Designing a minibinder against endoribonuclease YbeY

The site on the bacterial endoribonuclease YbeY poses a problem of mixed chemistry. A strand offers backbone hydrogen bonds, histidines lie beside leucines and phenylalanines, and both acidic and basic side chains are present. A binder must cover the nonpolar surface while compensating the polar groups for the water it displaces.

The target sequence is: MSDNTFSLSSTIAHYPTFPYREMKDAILGKKYELSVAFVGTARAQKLNVAYRQKTYVPNVLSFPLDDAHGEIYLCPEIAYPEAKDFNLTKDGYIAFLFIHGLLHLKGHDHGATMEALEQRYMKRFNIA

The starting binder, of 64 residues, is: MSRRDRVYDLVPETPEEALRYARDYLEAGMFDAALRLLRQYNRYHPDDLSAEFADVAEDVLRSR

In silico complex, binder last:
Amino acid sequence: MSDNTFSLSSTIAHYPTFPYREMKDAILGKKYELSVAFVGTARAQKLNVAYRQKTYVPNVLSFPLDDAHGEIYLCPEIAYPEAKDFNLTKDGYIAFLFIHGLLHLKGHDHGATMEALEQRYMKRFNIA
Amino acid sequence: MSRRDRVYDLVPETPEEALRYARDYLEAGMFDAALRLLRQYNRYHPDDLSAEFADVAEDVLRSR
Repeated sequence: MSDNTFSLSSTIAHYPTFPYREMKDAILGKKYELSVAFVGTARAQKLNVAYRQKTYVPNVLSFPLDDAHGEIYLCPEIAYPEAKDFNLTKDGYIAFLFIHGLLHLKGHDHGATMEALEQRYMKRFNIA
Repeated sequence: MSRRDRVYDLVPETPEEALRYARDYLEAGMFDAALRLLRQYNRYHPDDLSAEFADVAEDVLRSR
């Protein structure tokens, strides 16, 4: 049986292998419905224009559709060059961005609490 | 506007938000987090730089 609370799709050939469902369940709970999509730069930019009126290519976008339903879009192509700024591997940075998006969907804003939770989940899931 | 109405990016939406978060990080002693936030904001919003941004960045560097 598949539950309908997690889906992952990709329009790009490669994206890092992580336990995305388990990470989502740990942060948002099993009953939260999350859709994750890995996309290229053109699609990421179109989403940013359409929903935020910004023209740059975003590395992650998180859509809180309602209290128990959301979407996360990730763009590894724009993200990978930034990993060094976070002292992370390219793949680890993608996992960090995913955790960041999950914490926003949980209701956190930037700050010391969110930073601490990011580090806690990074350690829990062995992300470097 | 409610947080539920927003689409979230890695970086804050406005320079005012970015400066507020960076100062909060400084007050908490989280200097690397403040620098990282400002660097990422500048990467995506290079035309938003102001004297206030420079002042906060200088404060972070002095505090390390």

Nothing here is measured in a laboratory: the structures are predicted, and each effect is judged from the modelled interface.

At the start, a binder loop spanning positions 7 to 13 runs past the target's strand and histidines. The binder's first helix meets the target around His110 and Gly111, and its second faces Glu82, Asp85 and Phe86. Every change is made to the binder and compared with the running best, initially the starting design.

Trial 1. Tyr25Phe leaves predicted affinity about the same. This first-helix tyrosine rests on target Gly111 and hydrogen-bonds to its backbone. Phenylalanine gives up the bond but packs against both Gly111 and Ala112, so the hydroxyl appears dispensable. The starting design remains the running best.

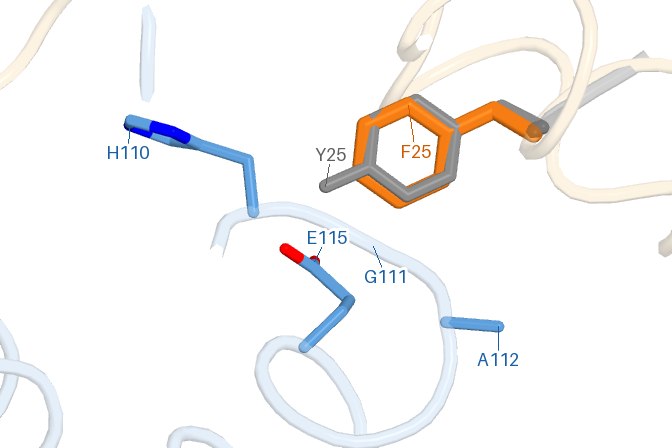
Tyr25Phe near target His110, Gly111, Ala112 and Glu115, with the old side chain gray, the new one orange and target residues blue. Dashes in these pictures mark polar contacts in a single prediction; only those that persist from model to model count as bonds in the text.

Trial 2. With Tyr25Glu/Tyr44Phe, computed binding goes down. Tyr44, in the second helix, had packed on target Tyr56 and Glu82 and hydrogen-bonded to Asn59 and Glu82. The variant cannot be placed reliably, so its contacts are unknown. Losing that hydroxyl or putting an acid at 25 could be responsible, and neither change is kept.

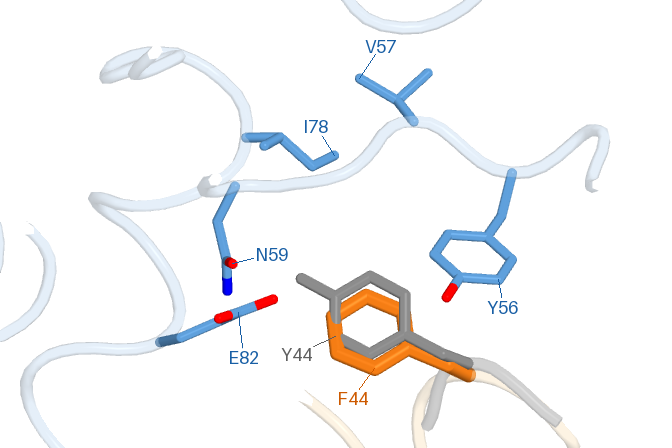
Tyr44Phe, laid onto the earlier pose, near target Tyr56, Asn59 and Glu82.

Trial 3. Asp9Gly increases predicted affinity. The loop aspartate had formed a salt bridge with target Arg52 and a hydrogen bond with Tyr56, whereas glycine only grazes Arg52, Val60, Leu61, His100 and His104. Elsewhere, binder Tyr25 gains contact with target Glu115. A flexible residue without a side chain may let the loop settle in a way that outweighs the lost polar bonds. This becomes the running best.

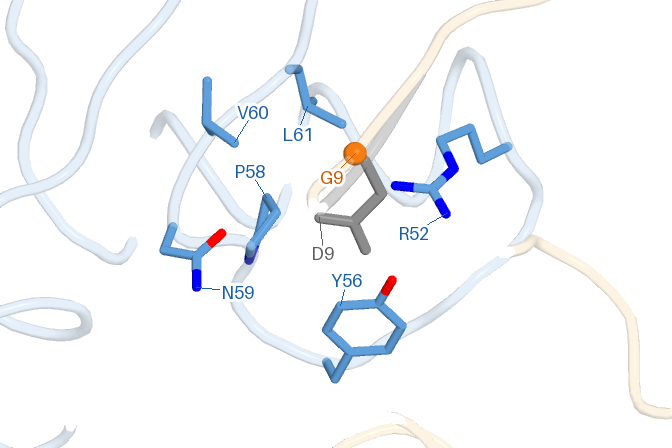
Asp9Gly among target Arg52, Tyr56, Val60 and Leu61.

Trial 4. Leu10Phe makes no real difference to computed binding. The loop leucine packs against target Asn59, Leu97 and His100. The ring keeps these partners and adds Phe86 and Phe96, but the backbone hydrogen bond to His110 disappears. The gain and loss may cancel, and leucine stays.

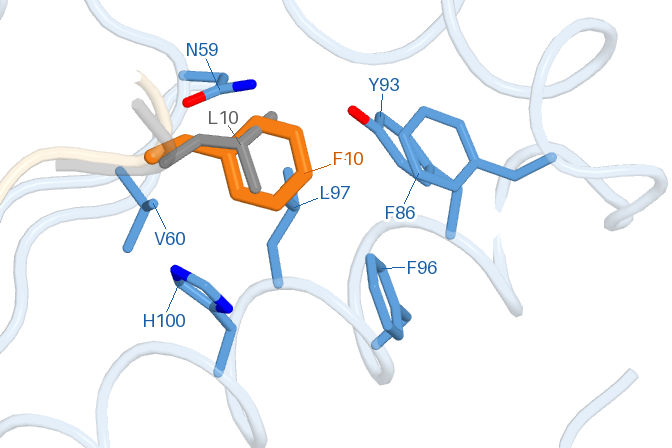
Leu10Phe among target Asn59, Phe86, Phe96, Leu97 and His100.

Trial 5. Predicted affinity holds steady with Ser2Gly. Neither residue makes a lasting contact from this position near the binder's N terminus. Binder Tyr44 loses its packing on target Glu82 without evident cost, and the change is not kept.

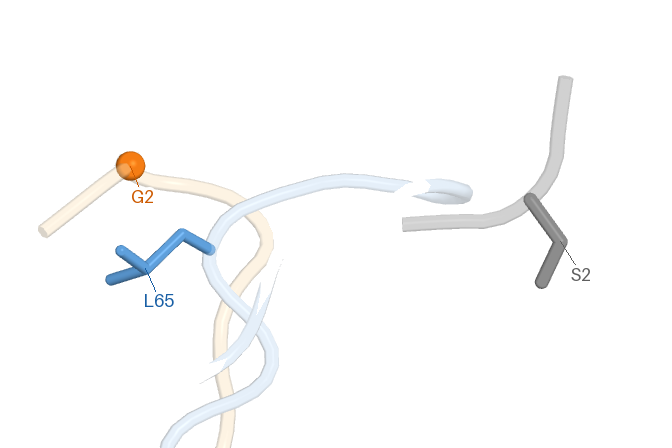
Ser2Gly near target Leu65, with the old binder laid onto the new pose.

Trial 6. Ala33Lys decreases predicted affinity. Alanine, in the second helix, packs against target Glu115. Lysine keeps that contact and adds a salt bridge, so the contacts do not explain the decline. The cost of desolvating and immobilizing a long, charged side chain is one possibility. Alanine is retained.

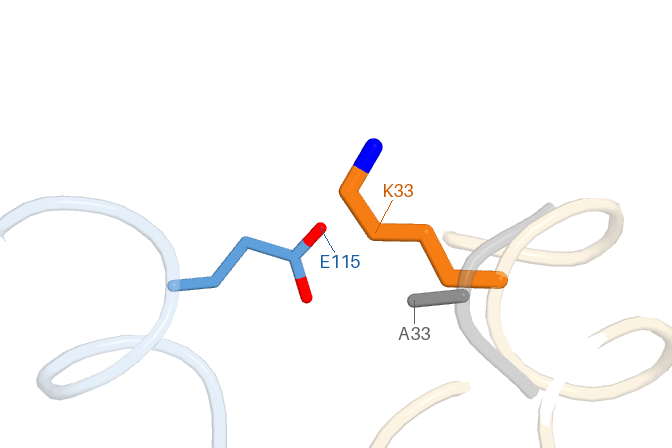
Ala33Lys beside target Glu115.

Trial 7. Computed binding goes down with Val7Phe/Tyr8Leu. In the loop, valine had touched target Arg52, Leu61 and Phe63, and phenylalanine misses Phe63. Leucine preserves the backbone pairing with Ser62 and the packing on Pro64 and His104. Further along, binder Leu10 and Pro12 lose their contacts with target His110, which suggests a displaced loop. Neither change can be blamed alone, and both are dropped.

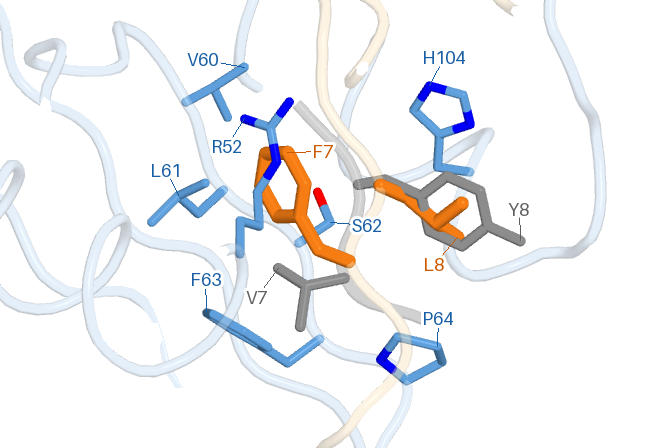
Val7Phe/Tyr8Leu beside target Arg52, Leu61, Ser62, Phe63, Pro64 and His104.

Trial 8. Gln40Arg makes computed binding go down. The second-helix glutamine hydrogen-bonds to target Asp85 and lies against Phe86. Arginine keeps only the Phe86 contact, while binder Arg36 loses its own contact with that ring. The new charge finds no acidic partner, and glutamine stays.

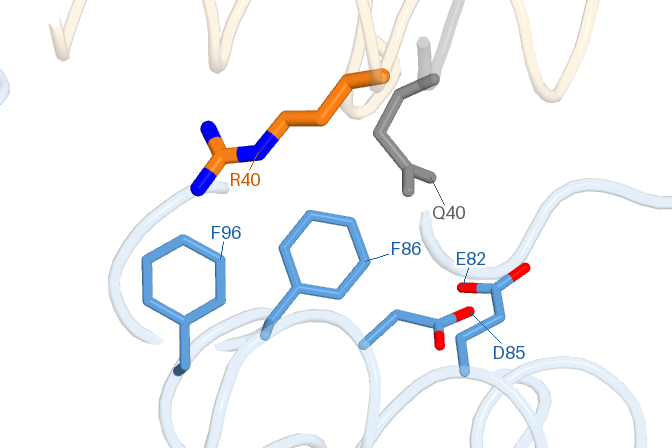
Gln40Arg near target Glu82, Asp85 and Phe86.

Trial 9. Under Gln40Lys, predicted affinity decreases. Lysine packs on target Phe86 and trades the Asp85 hydrogen bond for a salt bridge to Glu82. Binder Tyr44 meanwhile loses its bond to target Asn59 and its packing on Glu82. Both long cations at 40 thus seem to unsettle their neighbours, and the running best is unchanged.

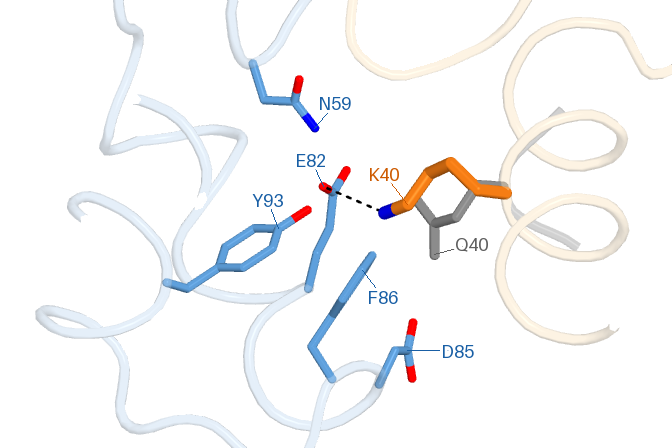
Gln40Lys near target Asn59, Glu82, Asp85 and Phe86.

Trial 10. Tyr25Phe, now alongside Gly9, leaves computed binding level. The hydrogen bond to the backbone of target Gly111 goes, while packing on Gly111 and Glu115 persists. As in trial 1, the ring seems sufficient, though tyrosine is retained.

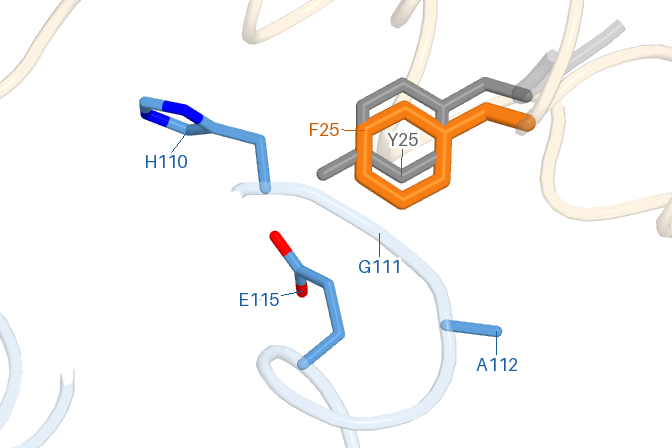
Tyr25Phe beside target Gly111, Ala112 and Glu115.

Trial 11. Arg4Gln has no clear effect on predicted affinity. In the running best, this loop arginine only brushes target Pro64. Glutamine packs on Asp66 and hydrogen-bonds to Asp67, but such peripheral bonds may be worth little more than bonds to water. The change is set aside.

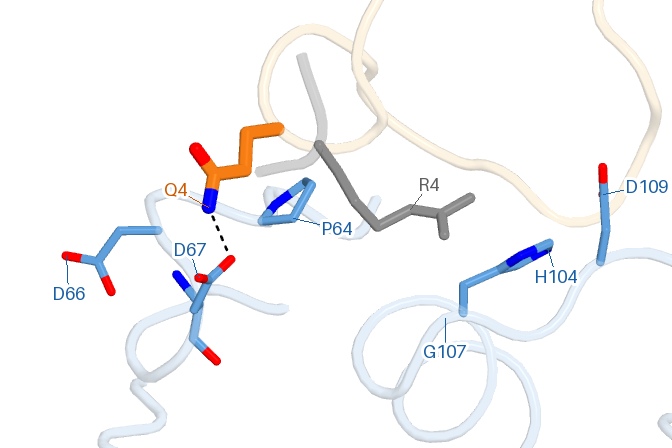
Arg4Gln near target Pro64, Asp66 and Asp67.

Trial 12. With Ser2Arg, computed binding is essentially unchanged. Like serine and glycine, arginine finds no stable partner, and binder Tyr44 again loses its packing on target Glu82. Position 2 appears to lie outside the interface, and serine stays.

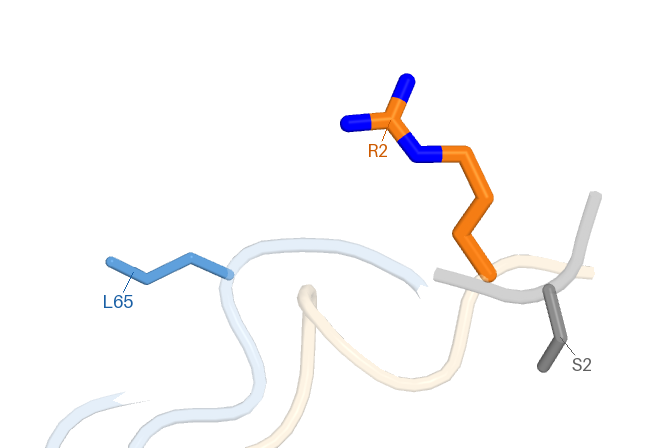
Ser2Arg near target Leu65, with the old binder laid onto the new pose.

Trial 13. Predicted affinity decreases with Val11Tyr. The loop valine makes only glancing contact with target Arg52, Tyr56 and His110. The variant has no dependable modelled position, so the cause is uncertain, although a large ring might crowd the loop. Valine is kept.

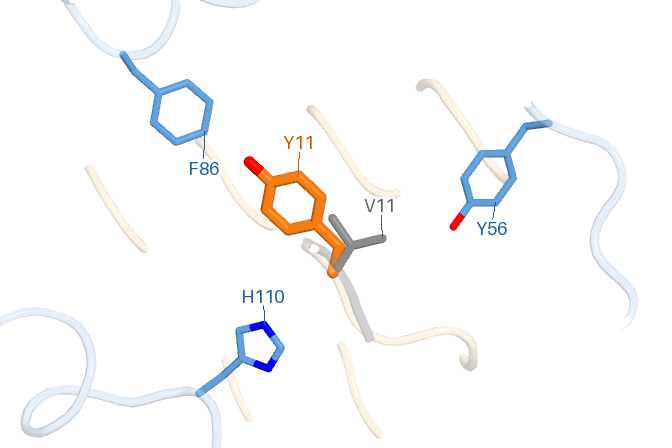
Val11Tyr near target Tyr56, Phe86 and His110.

Trial 14. His45Thr leaves predicted affinity much as it was. Histidine, just beyond the second helix, touches target Lys54 and Tyr56, while the smaller threonine reaches only Tyr56. The Lys54 contact seems to contribute little, and the running best stands.

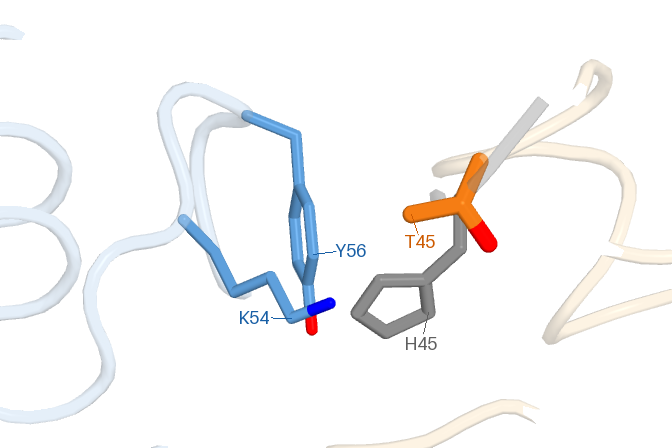
His45Thr beside target Lys54 and Tyr56.

Trial 15. On making Gly9Tyr, computed binding goes down. Where glycine lay lightly against the target, tyrosine packs on Arg52 and its backbone hydrogen-bonds to His100, His104 and His110. However, binder Pro12 loses contact with target His110, and binder Tyr25 and Tyr44 lose their bonds to Gly111 and Asn59. Since glycine outperforms both aspartate and tyrosine, a side chain here may compromise the wider fit. Glycine remains.

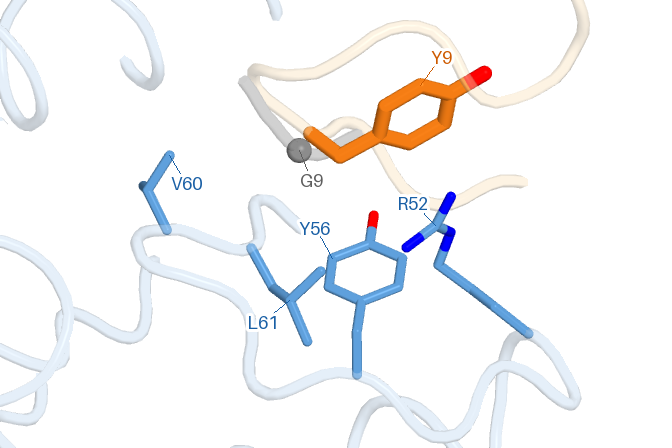
Gly9Tyr among target Arg52, Tyr56, Val60 and Leu61.

Trial 16. With Tyr21Ala/Ala33Pro, predicted affinity increases. The first-helix tyrosine had packed on target Asp109 and His110, and alanine touches only His110. Proline preserves the contact with Glu115. Binder Arg3 now hydrogen-bonds to the backbone of target His104 and Gly107, although Tyr25 loses its bond to Gly111. Removing the ring may make room for Arg3, or proline may stiffen the start of the second helix, but the trial cannot separate the two changes. Both enter the running best.

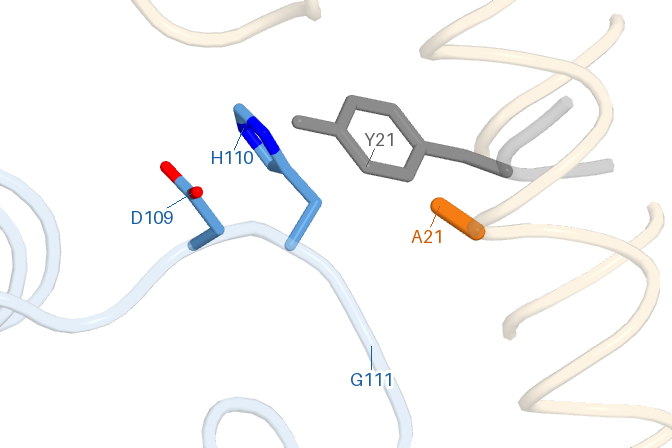
Tyr21Ala beside target Asp109, His110 and Gly111.

Trial 17. Computed binding goes up with Tyr44Arg. The tyrosine had packed on target Tyr56 and hydrogen-bonded to Glu82. Arginine keeps the packing and turns the hydrogen bond into a salt bridge, while binder Leu10 loses contact with target Leu97. A guanidinium group suits a place between an aromatic ring and a carboxylate, which plausibly explains the gain. The change is carried forward.

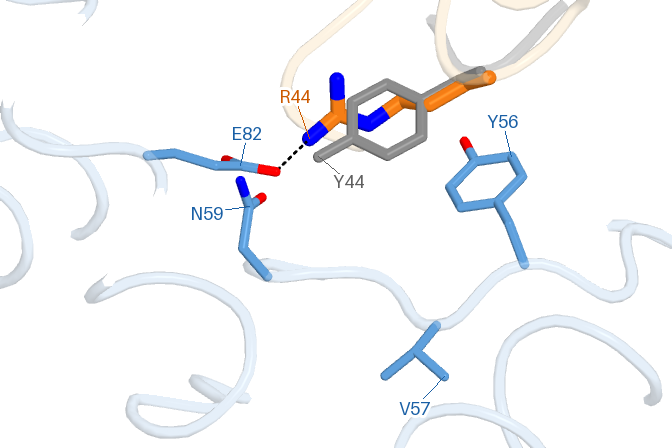
Tyr44Arg near target Tyr56, Asn59 and Glu82.

The best design overall carries Asp9Gly/Tyr21Ala/Ala33Pro/Tyr44Arg. Its predicted affinity is far greater than that of the starting design, and its interface is modelled with confidence.

Its sequence is: MSRRDRVYGLVPETPEEALRAARDYLEAGMFDPALRLLRQYNRRHPDDLSAEFADVAEDVLRSR

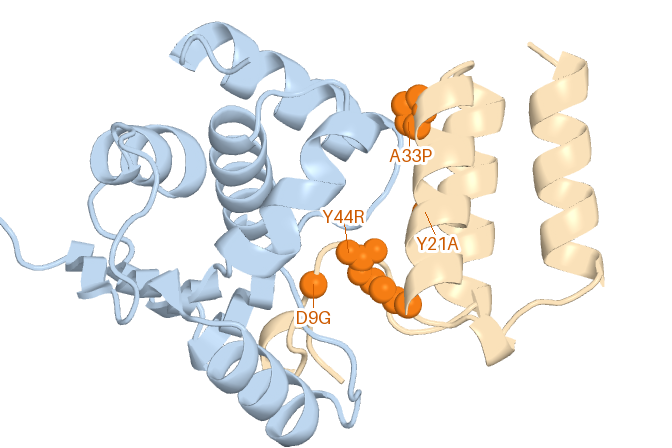
The final complex, with the target pale blue, the binder pale orange and side chains that differ from the start as orange spheres.

Against this target, the predictions favor a closely fitted loop. Binder Val7 packs on target Leu61 and Phe63, Tyr8 pairs its backbone with Ser62, and Gly9 and Leu10 both make backbone bonds to His100. Position 9 does best with no side chain, while 10 accepts leucine or phenylalanine. On either side, binder Arg3 forms a salt bridge with target Asp109, and Glu13 with Arg52.

In the helices, the predictions favor an aromatic ring at 25 over target Gly111, alanine at 21 together with proline at 33, and neutral glutamine at 40 against Phe86. Arginines at 43 and 44 pair with target Asp85 and Glu82. The tested changes at 2, 4 and 45 matter little. The models argue against tyrosine at 9 or 11, lysine at 33, long cations at 40, and the pairs Val7Phe/Tyr8Leu and Tyr25Glu/Tyr44Phe. An added salt bridge is not enough in itself, and the charge the predictions favor at 44 is one that also preserves the existing packing on target Tyr56.